Client: The target is OTU domain-containing protein 3: MARRKSSEKCNQQQKPSTLKQKNKANSDDENFTCFKDQLKAMGLTLREIQGDGNCLFRALNDQLEGHTRNHLKYRFETVQYMKEHRSDFEPFVEDDIPFDQHLHNLGQPGTYAGNDAIVAFAKLHELVIVIHQLNTPLWQVKGTDKPNATELHLSYHNGDHYNSVRKIGDNTQGPASIRLAVSQHEV

The starting minibinder is: QEYFIFDVRSSDTWIQQILFLLRENGIPDKGFPITEEELYKMPREELIKLVKRIKKYRKEIKKR

Computed backbone of the complex, before any changes:
């Protein structure tokens, strides 16, 4: 069950279209509002990313450059990194798909990208990716052990979508440049 | 306001992917009695065995 939820769900068609339409619409609106309030308390807001199966790479592109036009470049370099580091990624792919096929699929525009792509991207770029979720502690993916590494901030919604996190009032077409003050917390 | 973060101790590619697997599958400590501290100390050969165990456990809980 690893990665399946995250990697399968970044698509533009994934509005809940079925059994929970009434209750889901109310709950989704409230959850989205609560998520925005959670971010606002941190001085942050969402820059929404289109749900076209490329949302991870579009959100990462927005974090680095303030737009999403280069998202395919980021997808392809991430796949190349995983090819060059096969021994680090192959063991985590489900046993029913060859690694080369997994990477071929991941290289196709619109294919959902999962946590292996997030780890690979962070390592390739030697930065930290911080994942925000509603009512959930921040999850940090480290691409480097260096102090003060660049942070990219993503929000993760409904198990299937990523948006870009920006500072409130940031209307720029440049890097998000977020650095959080973090309390050390033992769980 | 305080910001709480799950602090991954290392940028190690294997350890981070294992932590993702454990978190997403809700795998109880009873079946995997490895603390995060122990995980960071494990040699690669033991990490490989752990990944195989996690995959096997996941297959066993999967049913119709």
């Amino acid at each position: 069950m690893a990665r399946r939820k995250s990697s399968e769900k970044c698509n533009q068609q994934q509005k809940p279209s079925t059994l929970k339409q009434k209750n889901k619409a109310n709950s989704d609106d409230e959850n989205f509002t609560c998520f925005k309030d959670q971010l606002k308390a941190m001085g942050l807001t969402l820059r929404e990313i289109q749900g076209d199966g490329n949302c991870l790479f579009r959100a990462l592109n927005d974090q680095l450059e303030g737009h999403t036009r280069n998202h395919l470049k980021y997808r392809f370099e991430t796949v190349q990194y995983m090819k060059e580091h096969r021994s680090d990624f192959e063991p985590f792919v489900e046993d029913d798909i060859p690694f080369d096929q997994h990477l071929h699929n991941l290289g196709q525009p619109g294919t959902y990208a999962g946590n292996d792509a997030i780890v690979a991207f962070a390592k390739l770029h030697e930065l930290v990716i911080v994942i925000h979720q509603l009512n959930t502690p921040l999850w940090q993916v480290k691409g480097t052990d260096k102090p003060n590494a660049t942070e990219l901030h993503l929000s993760y919604h409904n198990g299937d979508h990523y948006n870009s996190v920006r500072k409130i009032g940031d209307n720029t077409q440049g890097p998000a440049s977020i650095r959080l003050a973090v309390s050390q917390h033992e769980v | 306001q305080e910001y709480f973060i799950f602090d991954v101790r290392s940028s190690d590619t294997w350890i981070q992917q294992i932590l993702f697997l454990l978190r997403e599958n809700g795998i109880p400590d009873k079946g995997f009695p490895i603390t995060e501290e122990e995980l960071y100390k494990m040699p690669r050969e033991e990490l490989i065995k752990l990944v195989k165990r996690i995959k096997k456990y996941r297959k066993e809980i999967k049913k119709r």

Where do they meet?

Consultant: Binder helix 1 lies across target Phe89, Phe92, Val119 and Trp139, and the binder's strand pairs with target Leu138. The loop between them meets target Lys142 to Asp145, while helix 3 reaches target Glu94 and Asp95. All structures here are modeled, so every effect on binding is a prediction, not a measurement.

Client: What do S11N and E24Q do?

Consultant: Predicted affinity falls sharply. Binder Ser11 originally hydrogen-bonds to target Asp145, and binder Glu24 to target Asn115. The mutant cannot be placed reliably, so the cause is unclear.

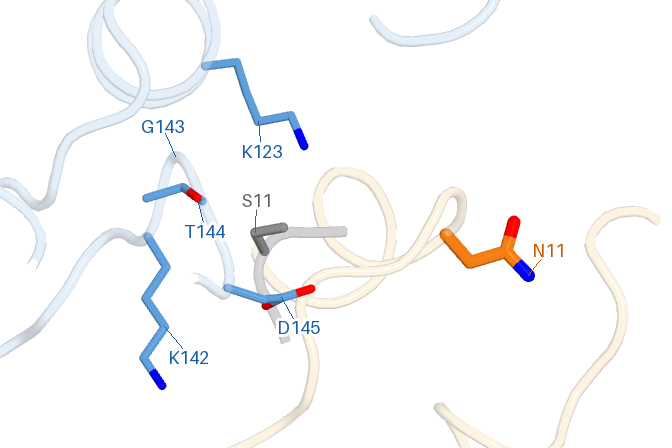
S11N overlaid on the earlier pose near target Lys123 and Asp145, with the old side chain gray, the new orange and target residues blue. These views use one predicted model apiece and draw its polar contacts as dashes; only those that persist from model to model count as bonds in the text.

Client: And F4D with T13P?

Consultant: This mutant scores above the start and becomes the working design. Binder Asp4 keeps the strand pairing and exchanges target His185 for Pro137. Binder Pro13 retains target Asp88 but loses Phe89. Proline may suit this early helical position, though neither edit is isolated.

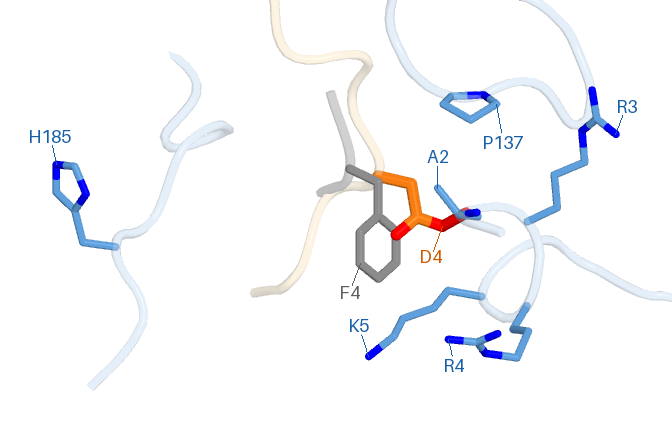
F4D beside target Pro137 and His185.

Client: What about S11T and Q16L?

Consultant: They are predicted to be tolerated, with little change, and are not kept. Binder Thr11 and Leu16 give up hydrogen bonds to target Asp145 and Lys142 but keep most of the packing, suggesting those bonds are dispensable here.

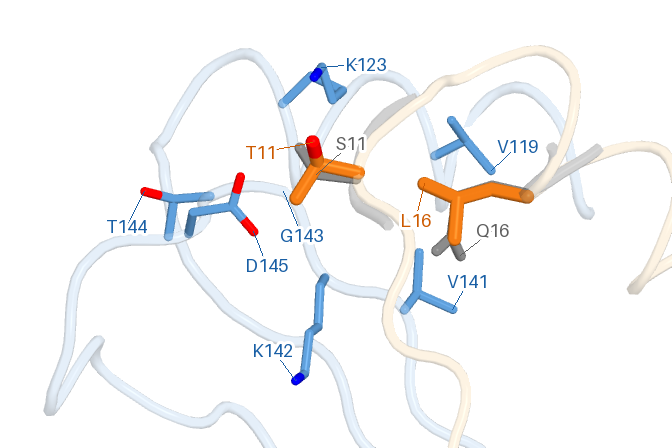
S11T and Q16L among target Val119, Lys142 and Asp145.

Client: Q16D with Q17M?

Consultant: Predicted affinity falls steeply. In helix 1, Met17 cannot reproduce glutamine's hydrogen bond to the target Asp88 backbone, and Asp16 puts charge against hydrophobic target Val141. The binder shifts, losing some strand pairing.

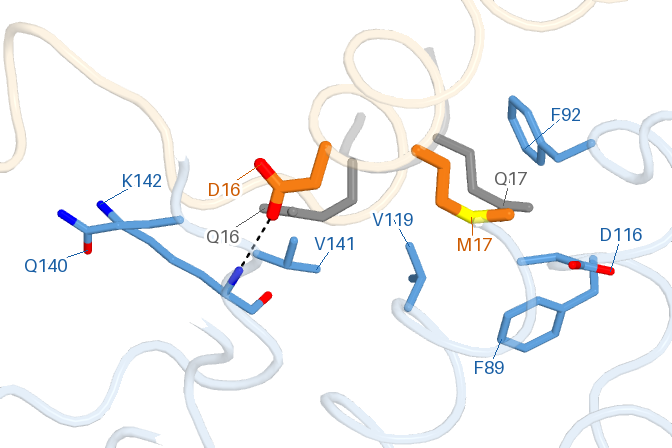
Q16D and Q17M near target Phe92, Val119 and Val141.

Client: Suppose S11T, W14L, E36L and V51I come together.

Consultant: Predicted affinity rises, and all four enter the working design. Binder Leu14 keeps target Asp88 and Phe92 but releases Pro91, which Ile51 on helix 3 now reaches, possibly a complementary repacking. Binder Thr11 stays against target Asp145, and position 36 makes no lasting contact. No single edit can take the credit.

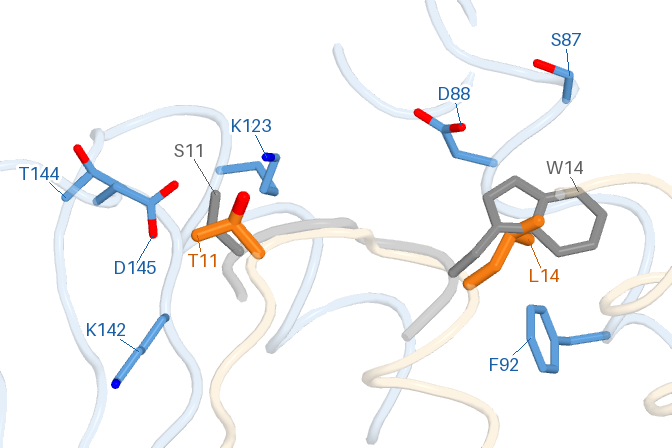
S11T and W14L with target Asp88, Phe92 and Asp145.

Client: How do E2D, F6L, F20S and R23S fare?

Consultant: They score far below the working design. Binder Phe20 spans target Asn115, Val119, Ile131, Trp139 and Val141, whereas serine reaches only Asn115. Binder Ser23 also loses target Trp139. Binder Leu6 preserves the strand contacts and position 2 is peripheral, so lost helix packing is the likelier cause.

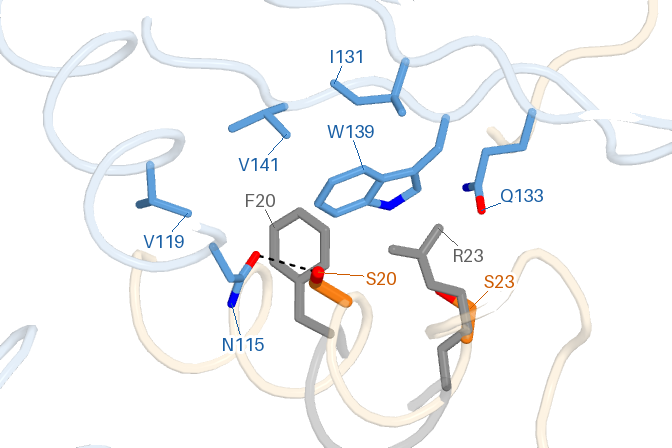
F20S and R23S facing target Asn115 and Trp139.

Client: What of D4L, R9K, P13S and F20W?

Consultant: The set is predicted to be very damaging. It alters positions touching target Leu138, Asp88 and Trp139, but without a trustworthy pose, contacts cannot assign blame.

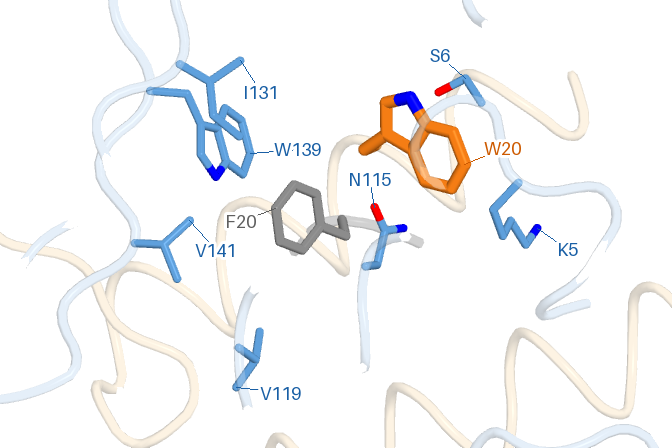
F20W overlaid on the earlier pose near target Val119 and Trp139.

Client: P13D and I51M?

Consultant: Predicted affinity falls a long way, and the binder's placement is uncertain. Binder Pro13 rests against target Asp88, so aspartate might be repelled. Methionine might also disturb binder Ile51's fit against target Pro91 and Phe92.

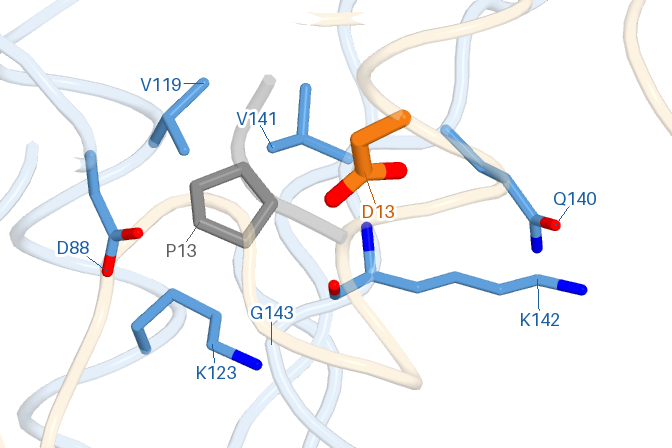
P13D overlaid on the earlier pose beside target Asp88.

Client: Consider T11E, L14I, L21Q and K59N.

Consultant: This mutant scores far below the working design. Binder Glu11 brings like charge near target Asp145, Gln21 loses leucine's contact with target Phe92, and Asn59 forfeits a salt bridge to target Asp95. Any could contribute, while binder Ile14 keeps leucine's partners.

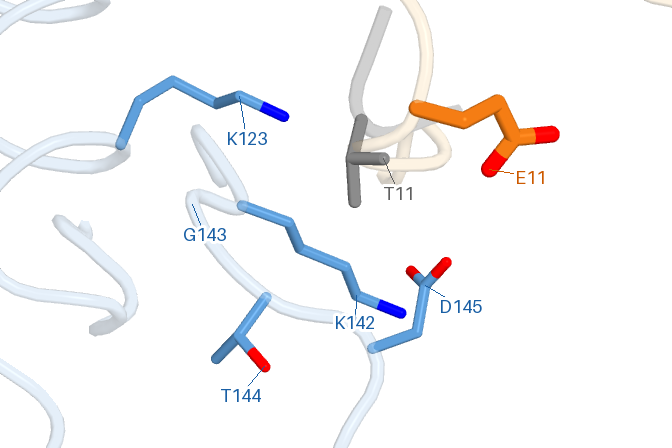
T11E near target Lys142 and Asp145.

Client: What happens with D7R, F20R, R23S and R58M?

Consultant: Predicted affinity falls. Of the largely hydrophobic patch under binder Phe20, arginine retains only target Trp139, which binder Ser23 still touches. Salt bridges to target Lys142 and Glu94 disappear, and binder Arg7's new hydrogen bonds apparently do not compensate.

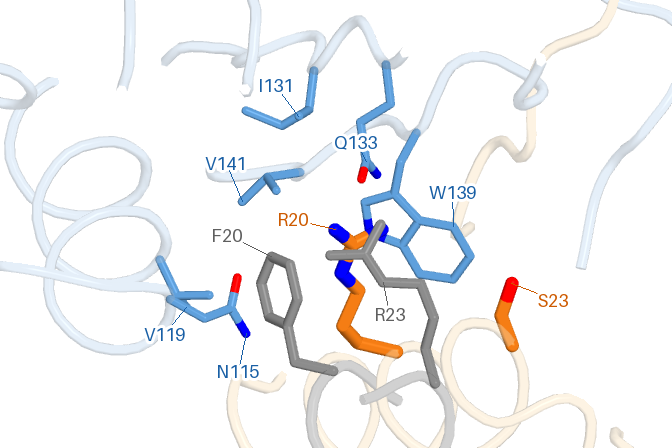
F20R and R23S facing target Val119, Ile131 and Trp139.

Client: And F20W with K63A?

Consultant: The pair is predicted to be advantageous and joins the working design. Binder Trp20 keeps target Asn115 and Trp139, trading Val119, Ile131 and Val141 for Tyr156. Binder Arg23 gains a hydrogen bond to target Gln133, while binder Glu24 loses its bond to target Asn115. Position 63 makes no stable contact, so the larger ring plausibly helps, though it is not isolated. Its earlier poor showing may reflect the accompanying edits.

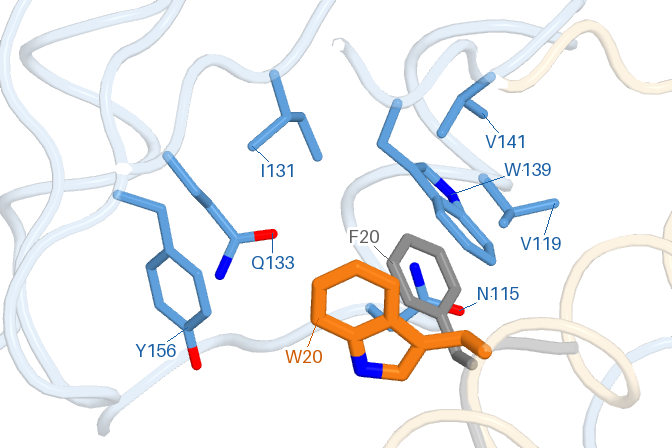
F20W among target Asn115, Trp139 and Tyr156.

Client: S10G and L19F?

Consultant: They score below the working design. Binder position 10 still only grazes the target, and Phe19 meets target Trp139 as leucine does. The contacts offer little explanation, though glycine may loosen the loop.

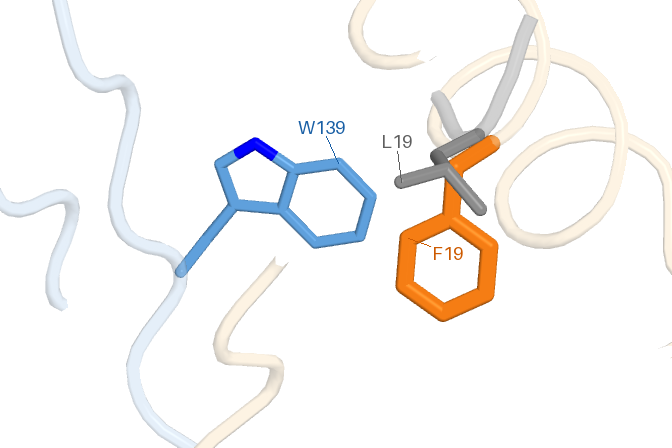
L19F beside target Trp139.

Client: What if L19F comes with K62R?

Consultant: Predicted affinity falls heavily. Binder Phe19 again meets target Trp139, and position 62 stays off the interface, but binder Val8 loses its backbone bond to target Lys142. Both Phe19 mutants suffer, hinting that the ring fits poorly.

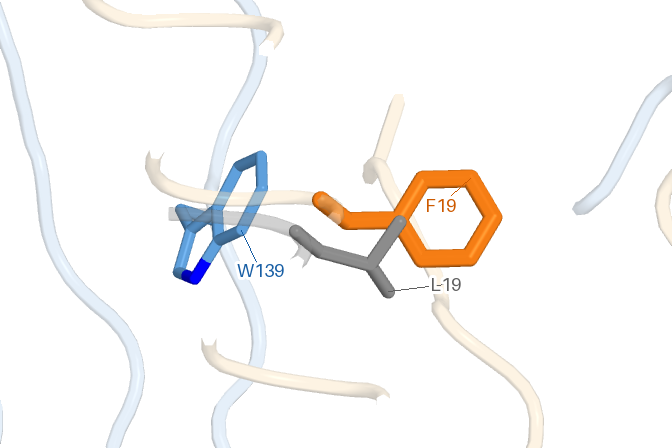
L19F against target Trp139.

Client: How about Y3K and R9M?

Consultant: They are predicted to be severely damaging. Binder Tyr3 touches target Met42 and Leu180 and pairs with the backbone of target Ala181 and Ser183; lysine does neither. Binder Met9 loses arginine's hold on target Glu186 and Val187, and the binder moves. Both positions seem to secure the target's tail.

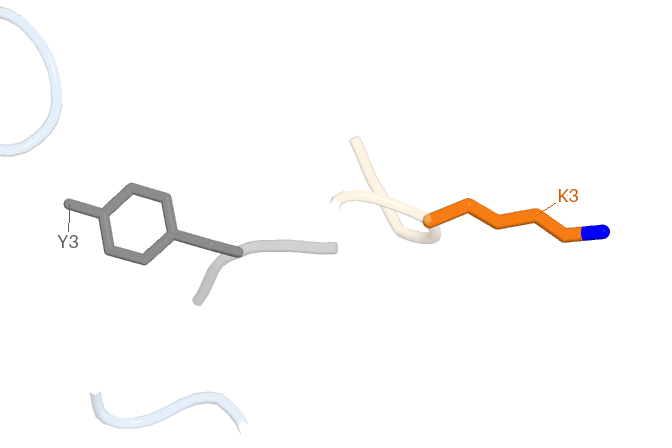
Y3K, with the old binder overlaid on the new pose.

Client: L14A with Q16H?

Consultant: The mutant scores far below the working design. Binder Ala14 appears too short for leucine's contacts with target Asp88 and Phe92. Binder His16 swaps a hydrogen bond to target Lys142 for packing against target Val119 and Val141.

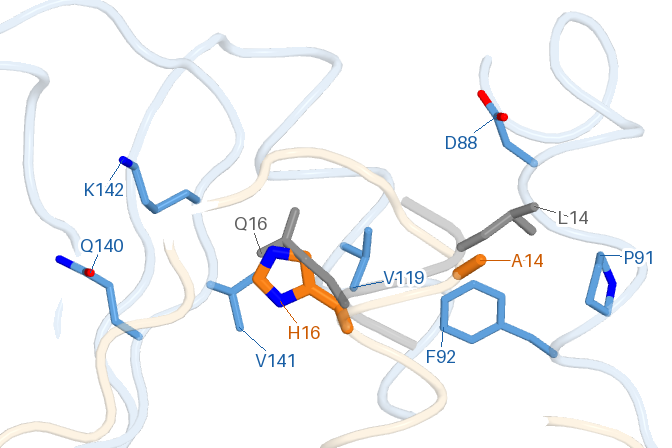
L14A and Q16H near target Asp88, Phe92 and Val141.

Client: And V8L with I18L?

Consultant: Predicted affinity falls. In the binder's loop, Leu8 reaches target Trp139 but loses the backbone bond to target Lys142, perhaps a poor exchange. Binder Leu18 still touches target Phe92.

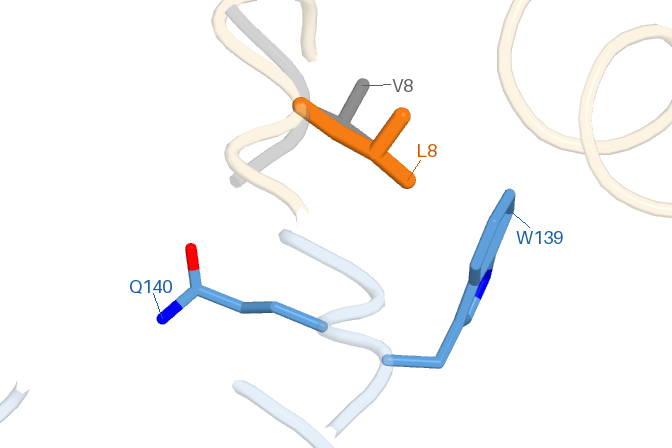
V8L beside target Trp139 and Gln140.

Client: What do R9V and L19I do?

Consultant: They are predicted to be strongly damaging. Binder Ile19 keeps target Trp139, but Val9 releases target Glu186 and Val187, and binder Tyr3 also loses the tail. That again suggests Arg9 is an anchor.

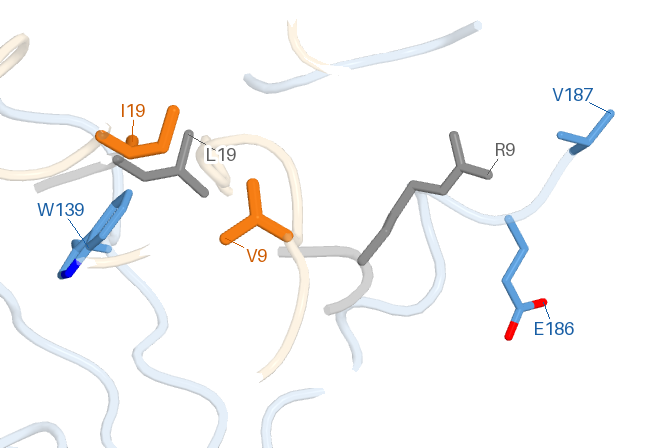
R9V and L19I with target Trp139, Glu186 and Val187.

Client: D4Q and W20V?

Consultant: The pair scores below the working design. Binder Gln4 keeps the strand pairing but drops a hydrogen bond to target His185, and the smaller binder Val20 misses target Tyr156. Either loss could matter.

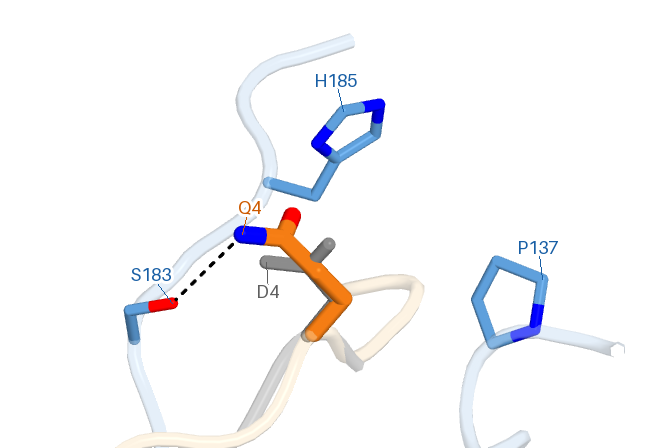
D4Q near target Pro137, Ser183 and His185.

Client: Which design is best overall?

Consultant: The working design carrying F4D, S11T, T13P, W14L, F20W, E36L, V51I and K63A, whose predicted affinity is far above the start's: QEYDIFDVRSTDPLIQQILWLLRENGIPDKGFPITLEELYKMPREELIKLIKRIKKYRKEIKAR

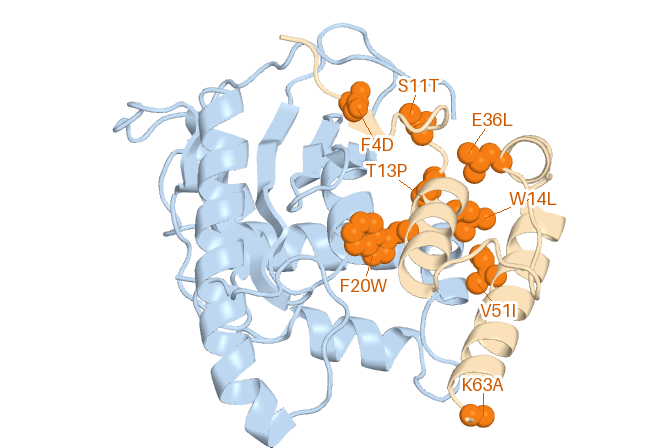
The final complex, with the target pale blue, the binder pale orange and changed side chains as orange spheres.

Client: So what does this target want from a binder?

Consultant: The predictions favor a large aromatic at binder position 20 and leucine at 19 against target Trp139, with aliphatic side chains at 14, 18 and 51 around target Phe92. They favor strand pairing with target Leu138, binder Tyr3 and Arg9 holding the target's tail, and binder Gln17 bonding to the target Asp88 backbone. Binder position 11 suits a small hydroxyl side chain, and 58 and 59 suit positive charges facing target Glu94 and Asp95.

They disfavor acids at binder positions 11, 13 and 16, small or charged residues at 20, and stripping hydrophobic cover from target Phe92. Because the edits come in groups, each preference remains an inference.